The binder covers a mostly helical surface of an HNH endonuclease signature motif containing protein from Succinivibrio sp. Along this surface, exposed aliphatic side chains alternate with charged ones, and the 74-residue minibinder lays two helices against them. All structures and binding outcomes described here come from computation, and none has been measured.

Target sequence: MQYQRYVWEQHHPGQSAEGKTVIFMDGNKRNFDISNLECVERAELSIMSELGCNCNCSREEREVFLLRARLICEKSKIFGRKETARRHNKLNYERRKNDPEVKAKRAAYAKQRLAEIMADPVRHQEYLEKQRAYREKNRERINQWANERRAYLKENEPDKYMAKLLRERARAQARREKK

Starting binder: DDDDDDKEEEKEEFKPLTKQIDKLEKLADKLKKLAKKNPKYRKEALELYEFAMKLIDFLRELKEDLDDDDDDDD

Co-folded model of the target and the binder:
């Protein structure tokens, strides 16, 4: 391990310089003062060199090169994040709209997890008791919320109220919805 | 039941955005200090500062868009 890396890590507990480079801002490789050490990503160091930073740069010049390189690196990361964020936003939108494919995947995963629990008779019994208590507790809360929402809709949005009644009749026929 | 697991996974996916915003805020602070202390680099430092603030704004808007999509399932 390089001594400057050791010094830097001792002053930043919980952080690692692994995969990075600790540089001397004033160019003096014998100056281990923590204010003279910077932990730099490899991409940042590469960009500093491409911009013209060398061993003859002053501390002030090197600081400008470093801050510019860091900004360029962060900008570069945003382009990749834009595409990832578009996909994520799209997936969240689809899930929020109750996309049947997303629901089916999640249901399959939950089903498999449940099957693993059911394979142990003791955990199975505990799970069933827990689920019965949960459903009973949620049923009461859901019924109270539904009554309050029904009263609100009846007074404030009668078209929605009537639509809700029709859907509830259909569900009762089929058996067993939030909102 | 299913909503809780999904929200936790989405929150973990937002950690890189929060970390990047923090990095850019620290960079912006350093650029502002450089501009105040050193007239030789003041113009360049202020230009870089404004660019960093634009990136921060973009990332905050992106994070808000992703957060807002999770809150309504009714």
């Amino acid at each position: 391990m390089q001594y400057q890396r050791y010094v830097w890590e001792q002053h930043h507990p919980g952080q690692s310089a692994e995969g990075k480079t600790v540089i001397f801002m004033d160019g003096n490789k014998r100056n281990f003062d923590i204010s003279n050490l910077e932990c730099v990503e490899r991409a940042e160091l590469s960009i500093m060199s491409e911009l013209g930073c060398n061993c003859n740069c002053s501390r002030e010049e090197r600081e400008v090169f470093l801050l510019r390189a860091r900004l360029i690196c962060e900008k570069s990361k945003i382009f990749g994040r834009k595409e990832t964020a578009r996909r994520h936003n799209k997936l969240n939108y689809e899930r929020r709209k109750n996309d049947p494919e997303v629901k089916a995947k999640r249901a399959a995963y939950a089903k498999q997890r449940l099957a693993e629990i059911m394979a142990d008779p003791v955990r199975h019994q505990e799970y069933l008791e827990k689920q019965r208590a949960y459903r009973e507790k949620n049923r009461e809360r859901i019924n109270q919320w539904a009554n309050e929402r029904r009263a609100y809709l009846k007074e404030n949005e009668p078209d929605k109220y009537m639509a809700k009644l029709l859907r509830e009749r259909a569900r009762a026929q089929a058996r067993r919805e939030k909102k | 039941d299913d909503d809780d697991d999904d929200k936790e996974e989405e929150k973990e996916e937002f950690k890189p955005l929060t970390k990047q915003i923090d990095k850019l805020e620290k960079l912006a602070d350093k650029l502002k200090k450089l501009a105040k202390k050193n007239p030789k680099y003041r113009k360049e430092a202020l230009e870089l500062y404004e660019f960093a603030m634009k990136l921060i704004d973009f990332l905050r808007e992106l994070k808000e868009d992703l957060d807002d999509d999770d809150d309504d399932d009714d």

At the start, the binder's first helix runs past the target's Leu67, Arg70 and Glu74, while its second covers Arg68, Leu71, Lys75 and Ile78. The loop between the helices sits over the target's Glu60 and Val64, and both ends of the binder are aspartate-rich tails.

## Round 1: D3E/L59P

The binder's Asp3 is in the N-terminal tail and makes no lasting contact, while Leu59, in the second helix, rests against the target's Ile78. The pair of edits is expected to hurt.

Neither Glu3 nor Pro59 engages the target. The binder moves, and its Gln20 loses its hydrogen bonds to the target's Glu74. Proline is the likelier culprit, since it cannot donate the backbone hydrogen bond that a helix needs.

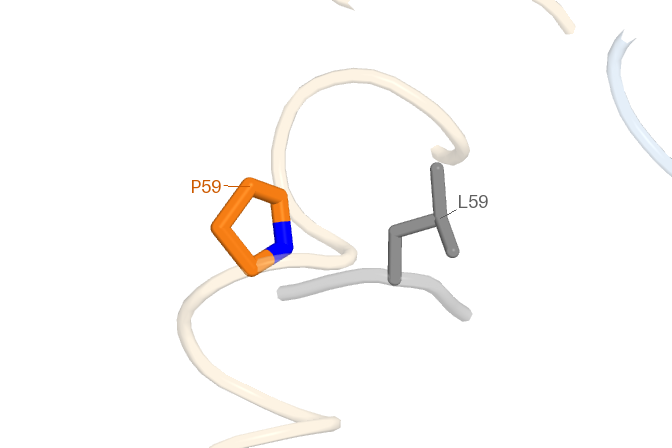
L59P with the old binder laid onto the new pose and no target residue near enough to draw; in the close-ups, old side chains are gray, new ones orange and target residues blue. Each close-up shows one of several predicted models, with close polar atoms joined by dashes; a bond that most other predictions lack is treated as absent in the text.

## Round 2: L48F/L59A

Both edits fall in the binder's second helix, where Leu48 touches the target's Arg68 and Leu71, and Leu59 touches Ile78. Predicted binding is essentially unchanged.

Phe48 keeps only the Arg68 contact, and Ala59 still reaches Ile78. As the binder resettles, its Phe58 gains the target's Phe79 and Lys82, perhaps offsetting lost polar contacts. That alanine is tolerated at 59 suggests the trouble with proline lay in the backbone more than in lost bulk.

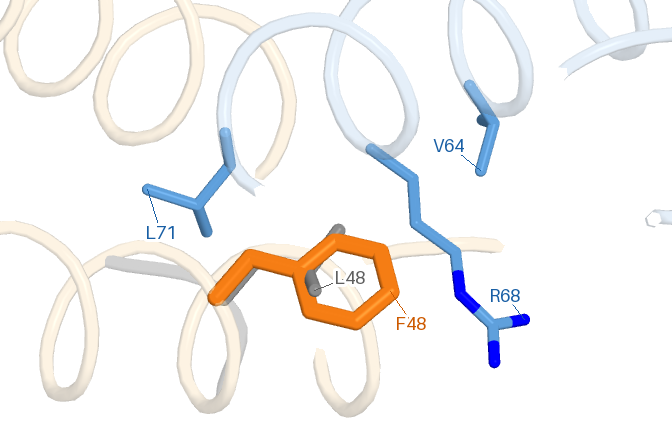
L48F beside the target's Val64, Arg68 and Leu71, with the old binder laid onto the new pose.

## Round 3: D3Y/L66P

The binder's free Asp3 changes along with Leu66, which leans on the target's His88 from the end of the second helix. The result is neither a better nor a poorer predicted binder.

The binder shifts, and neither new residue holds on to the target. The His88 contact appears dispensable, and a proline probably disturbs little where the helix is already ending.

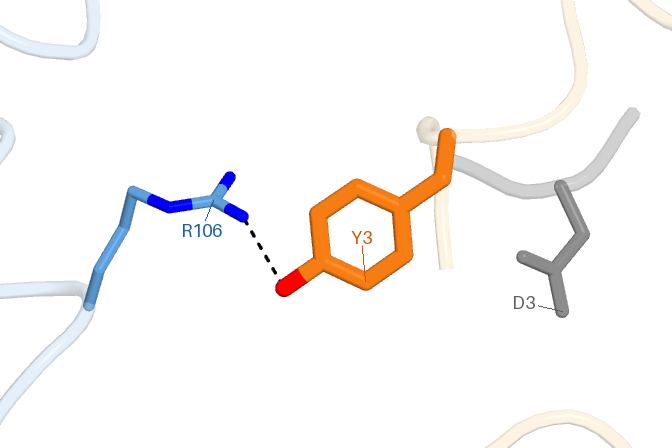
D3Y and the target's Arg106, with the old binder laid onto the new pose.

## Round 4: D5Q/L24Y

Asp5 is another binder tail residue without a partner, whereas Leu24, in the first helix, lies against the target's Glu74. This variant is a far poorer predicted binder.

The complex cannot be modelled reliably, so there are no new contacts to read. A plausible inference is that tyrosine is too large for the space at 24 and disrupts the fit, although the tail edit was not tested separately.

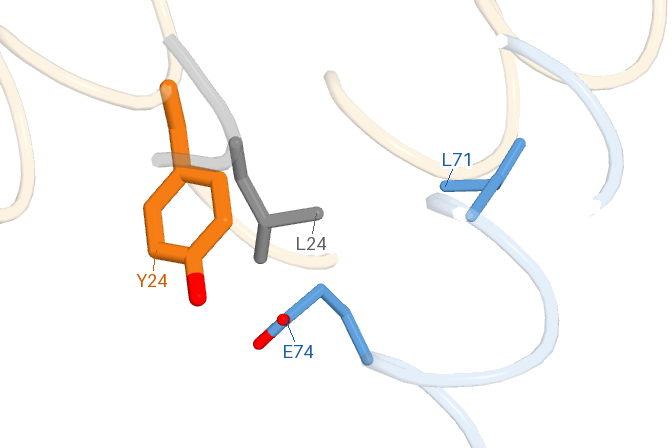
L24Y near the target's Leu71 and Glu74, with the variant laid onto the earlier design's pose.

## Round 5: E44M/D74W

In the binder's second helix, Glu44 forms a salt bridge with the target's Arg68; the binder's last residue, Asp74, has no stable contact. The edits are expected to make little difference.

In a somewhat altered pose, Met44 lies against Val64 and Arg68, while Trp74 finds no partner. Nonpolar contact seems to be a fair exchange for the salt bridge.

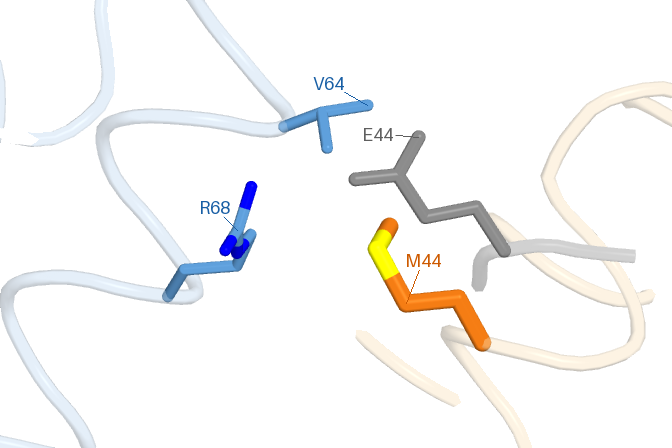
E44M with the target's Val64 and Arg68.

## Round 6: D2M/D3P

Both binder aspartates belong to the N-terminal tail, and neither engages the target. Again the prediction hardly moves.

Met2 and Pro3 are just as detached. The binder shifts and picks up contacts with the target's Lys82 and Asn89, to no evident benefit. The tip of the tail appears to contribute little.

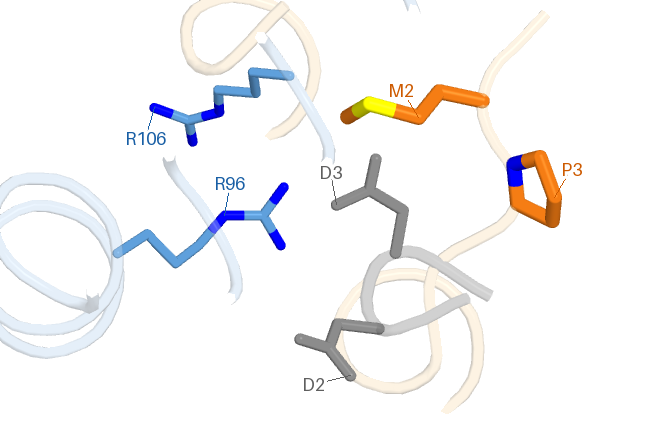
D2M/D3P and the target's Arg96 and Arg106, with the old binder laid onto the new pose.

## Round 7: D1S/L55H

The binder's Asp1 is unattached, while Leu55, midway along the second helix, spans the target's Lys75 and Ile78. Together these edits give a poorer predicted binder.

Ser1 stays free, and in the shifted complex His55 keeps Ile78 but lets go of Lys75. A polar, rigid ring is probably a worse match than leucine for a patch made of isoleucine and the hydrocarbon stem of lysine.

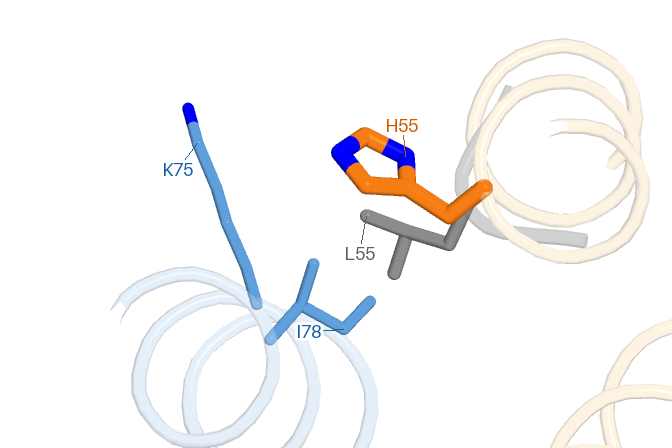
L55H by the target's Lys75 and Ile78, with the old binder laid onto the new pose.

## Round 8: L48F/D65A

The binder's Leu48, which touches the target's Arg68 and Leu71, changes together with Asp65, which only grazes the target's Asn89. The combination is expected to hurt.

The binder moves, Phe48 retains both partners, and Ala65 has none. These contacts do not explain the decline. Since L48F was tolerated alongside L59A, either D65A is costly or the effect of phenylalanine depends on the accompanying edit.

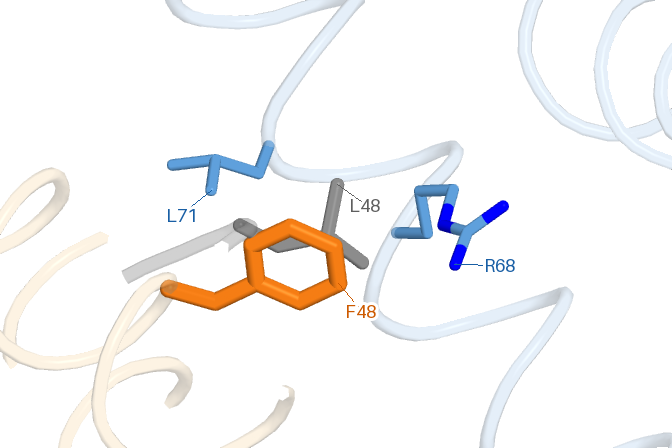
L48F with the target's Arg68 and Leu71.

## Round 9: P16F/K30R

Both positions are in the binder's first helix. Pro16 just brushes the target's Arg81, and Lys30 lies against Leu67, near the similarly positive Arg70. This variant is a better predicted binder, and it becomes the best design so far with both edits carried forward.

Phe16 now rests on Arg81. Arg30 keeps the old neighbours and adds salt bridges to the target's Glu38 and Glu63. As the binder repositions, its Glu13 also pairs with Arg81, though its Lys23 loses its salt bridges. Arginine's broad charged group probably suits the two carboxylates, while phenylalanine offers Arg81 a flat surface and removes a proline from a helix. Either edit, or both, could account for the gain.

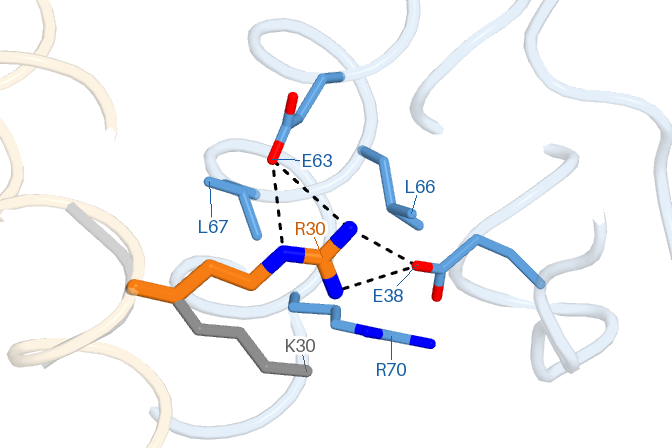
K30R among the target's Glu38, Glu63, Leu66, Leu67 and Arg70, with the old binder laid onto the new pose.

## Round 10: N38S/Y41V

In the loop joining the binder's helices, Asn38 skims the target's Glu60, and Tyr41 covers Glu60, Glu61 and Val64. The two edits are expected to help, and both are kept in the new best design so far.

Ser38 and Val41 have the same partners as their predecessors. The gains are next door: the binder's Lys40 forms a salt bridge with the target's Glu61, and its Leu34 meets Glu63. Smaller side chains may let the loop settle against this acidic patch, but their individual shares are unknown.

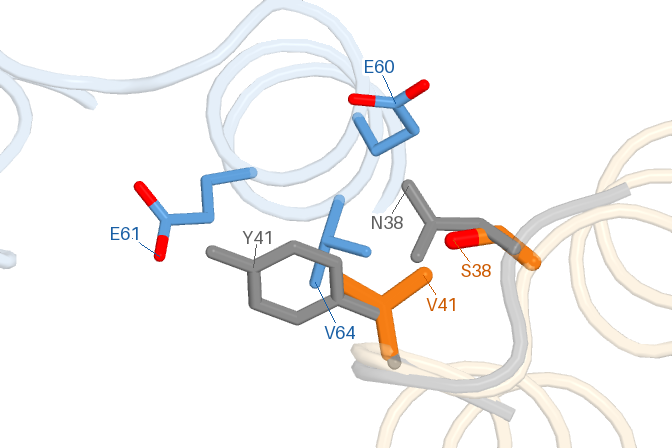
N38S/Y41V near the target's Glu60, Glu61 and Val64, with the old binder laid onto the new pose.

## Round 11: E50A/F51Q

On the binder's second helix, Glu50 has no target partner and Phe51 lies across Leu71 and Lys75. The variant is about level with the best design so far in predicted binding.

Ala50 remains out of contact. Gln51 gives up Leu71 but hydrogen-bonds to Lys75, which may compensate. This position seems able to use either the stem or the charged tip of that lysine.

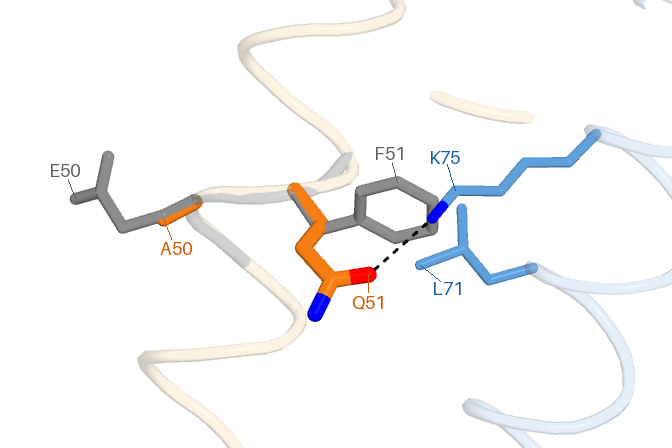
E50A/F51Q near the target's Leu71 and Lys75, with the old binder laid onto the new pose.

## Round 12: E13D/Q20A

In the first helix, the binder's Glu13 forms a salt bridge with the target's Arg81, touches Glu83 and hydrogen-bonds to Thr84. Its Gln20 hydrogen-bonds to the target's Glu74. No real change in binding is predicted.

The shorter Asp13 keeps only the Arg81 salt bridge, and Ala20 trades its hydrogen bond for contact with Ile78. The charge pair may be the part of Glu13's network that counts most.

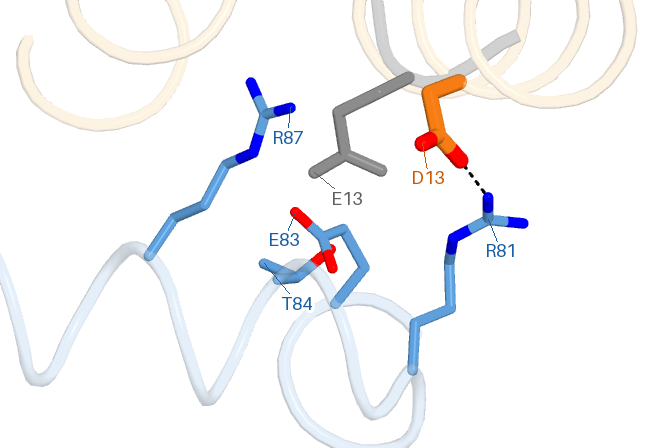
E13D with the target's Arg81, Glu83, Thr84 and Arg87.

## Round 13: E9H/K23N

Each of these first-helix binder residues faces a charge of its own sign: Glu9 is near the target's Glu83, and Lys23 near its Lys77. The edits are expected neither to help nor to hurt.

His9 has no lasting partner, and Asn23 only brushes the target's Glu74. The binder shifts, and its Glu13 slips off Thr84. Either the repulsions were mild, or such losses cancel the relief.

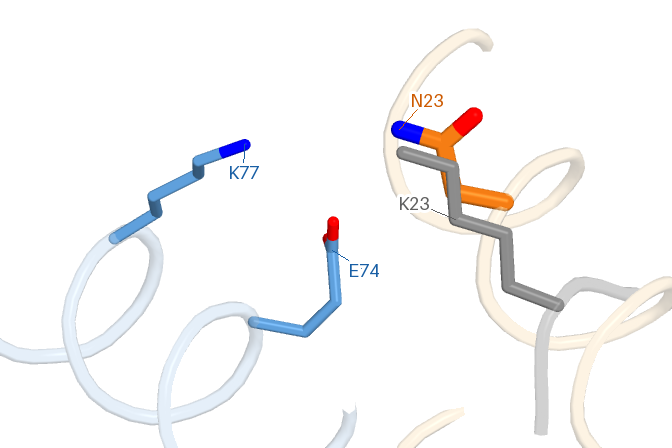
K23N with the target's Glu74 and Lys77.

## Round 14: L24V/L34V

Two leucines in the binder's first helix are shortened: Leu24, against the target's Glu74, and Leu34, against Glu63. Predicted binding holds steady.

Each valine keeps the same partner despite some movement of the binder. Set beside round 4, this suggests that position 24 accepts a smaller aliphatic residue much more readily than a large aromatic one.

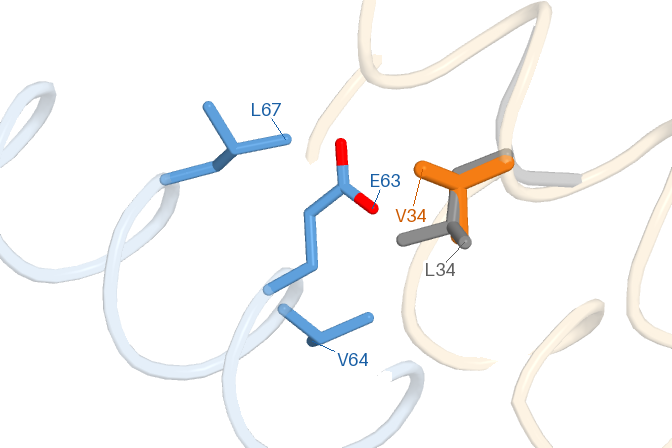
L34V near the target's Glu63, Val64 and Leu67, with the old binder laid onto the new pose.

## Round 15: E12K/A52V

The binder's Glu12, in the first helix, grazes the target's Arg81, and Ala52, in the second, touches Leu71. The result is a comparable predicted binder.

Lys12 makes no stable contact, and Val52 stays on Leu71. In the adjusted pose the binder's Leu48 loses Leu71, so the extra bulk may simply redistribute the packing around that target residue.

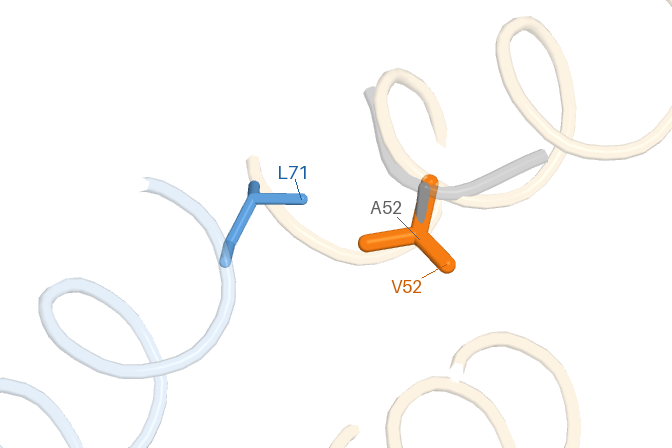
A52V and the target's Leu71, with the old binder laid onto the new pose.

## Round 16: E13V/L48K

The binder's Glu13 engages the target's Arg81, Glu83 and Thr84, while its Leu48 covers Arg68 and Leu71. These edits are expected to hurt badly.

The binder shifts, leaving Val13 with only a glancing contact to Glu83. Lys48 loses Leu71 and brings a positive charge up against Arg68. Both changes are plausible causes. Unlike aspartate, valine cannot preserve the Arg81 salt bridge, and unlike phenylalanine, lysine adds repulsion at a partly hydrophobic site.

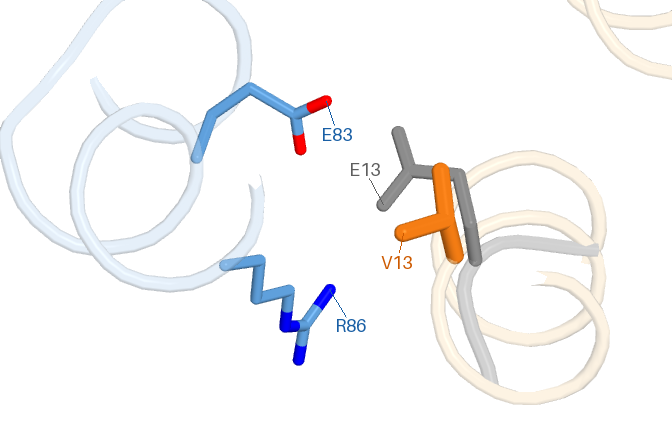
E13V near the target's Glu83 and Arg86, with the old binder laid onto the new pose.

## Round 17: D2K/L34I

The binder's Asp2 is free in the tail, and Leu34 touches the target's Glu63. The prediction stays much the same.

Lys2 is also unattached, while Ile34 keeps Glu63 and adds Val64. Some contacts farther away, including the salt bridge to the target's Arg87, disappear. Leucine, valine and isoleucine all appear to serve at 34.

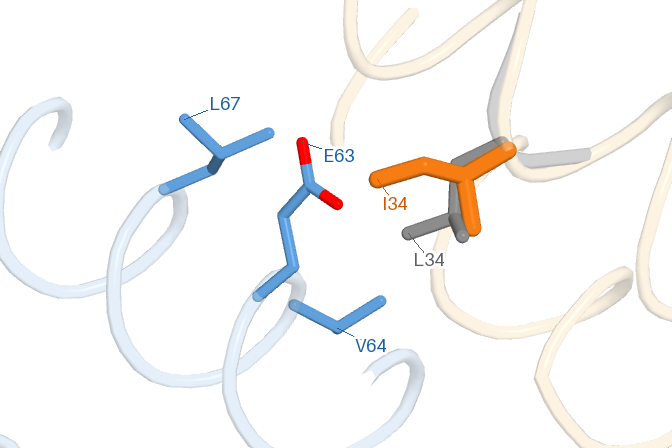
L34I near the target's Glu63, Val64 and Leu67, with the old binder laid onto the new pose.

## The overall best and what the target wants

The best design is the one from round 10, carrying P16F/K30R/N38S/Y41V. It is a far better predicted binder than the start, and its interface is modelled with confidence.

Final binder: DDDDDDKEEEKEEFKFLTKQIDKLEKLADRLKKLAKKSPKVRKEALELYEFAMKLIDFLRELKEDLDDDDDDDD

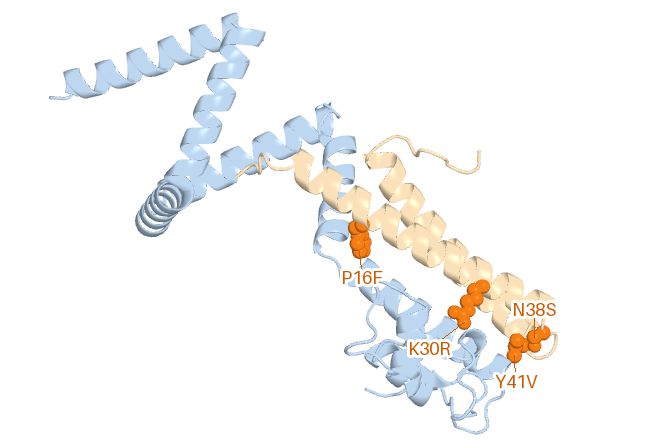
The whole final complex, with the target pale blue, the binder pale orange and the side chains that differ from the start as orange spheres.

The predictions favor a hydrophobic strip over the target's Leu67, Leu71 and Ile78, supplied by binder positions 27, 31, 48, 51, 52, 58 and 59. There is some latitude, with glutamine tolerated at 51 and alanine at 59. Modest aliphatic side chains suit binder positions 24 and 34, and leucine is the safer choice at 48 and 55.

Around that strip, the predictions favor matched charges. Toward one end, the binder's Arg30 pairs with the target's Glu38 and Glu63, and its Lys40 with Glu61, in a loop carrying the compact Ser38 and Val41. At the other, the target's Arg81 is met by an acidic residue at binder position 13 and an aromatic one at 16.

The things to avoid, each inferred from paired edits, are proline within the second helix at 59, a bulky aromatic at 24, histidine at 55, a positive charge at 48 and loss of the acid at 13. The tips of the binder's tails make no lasting contacts, and nothing tried there shows a predicted benefit.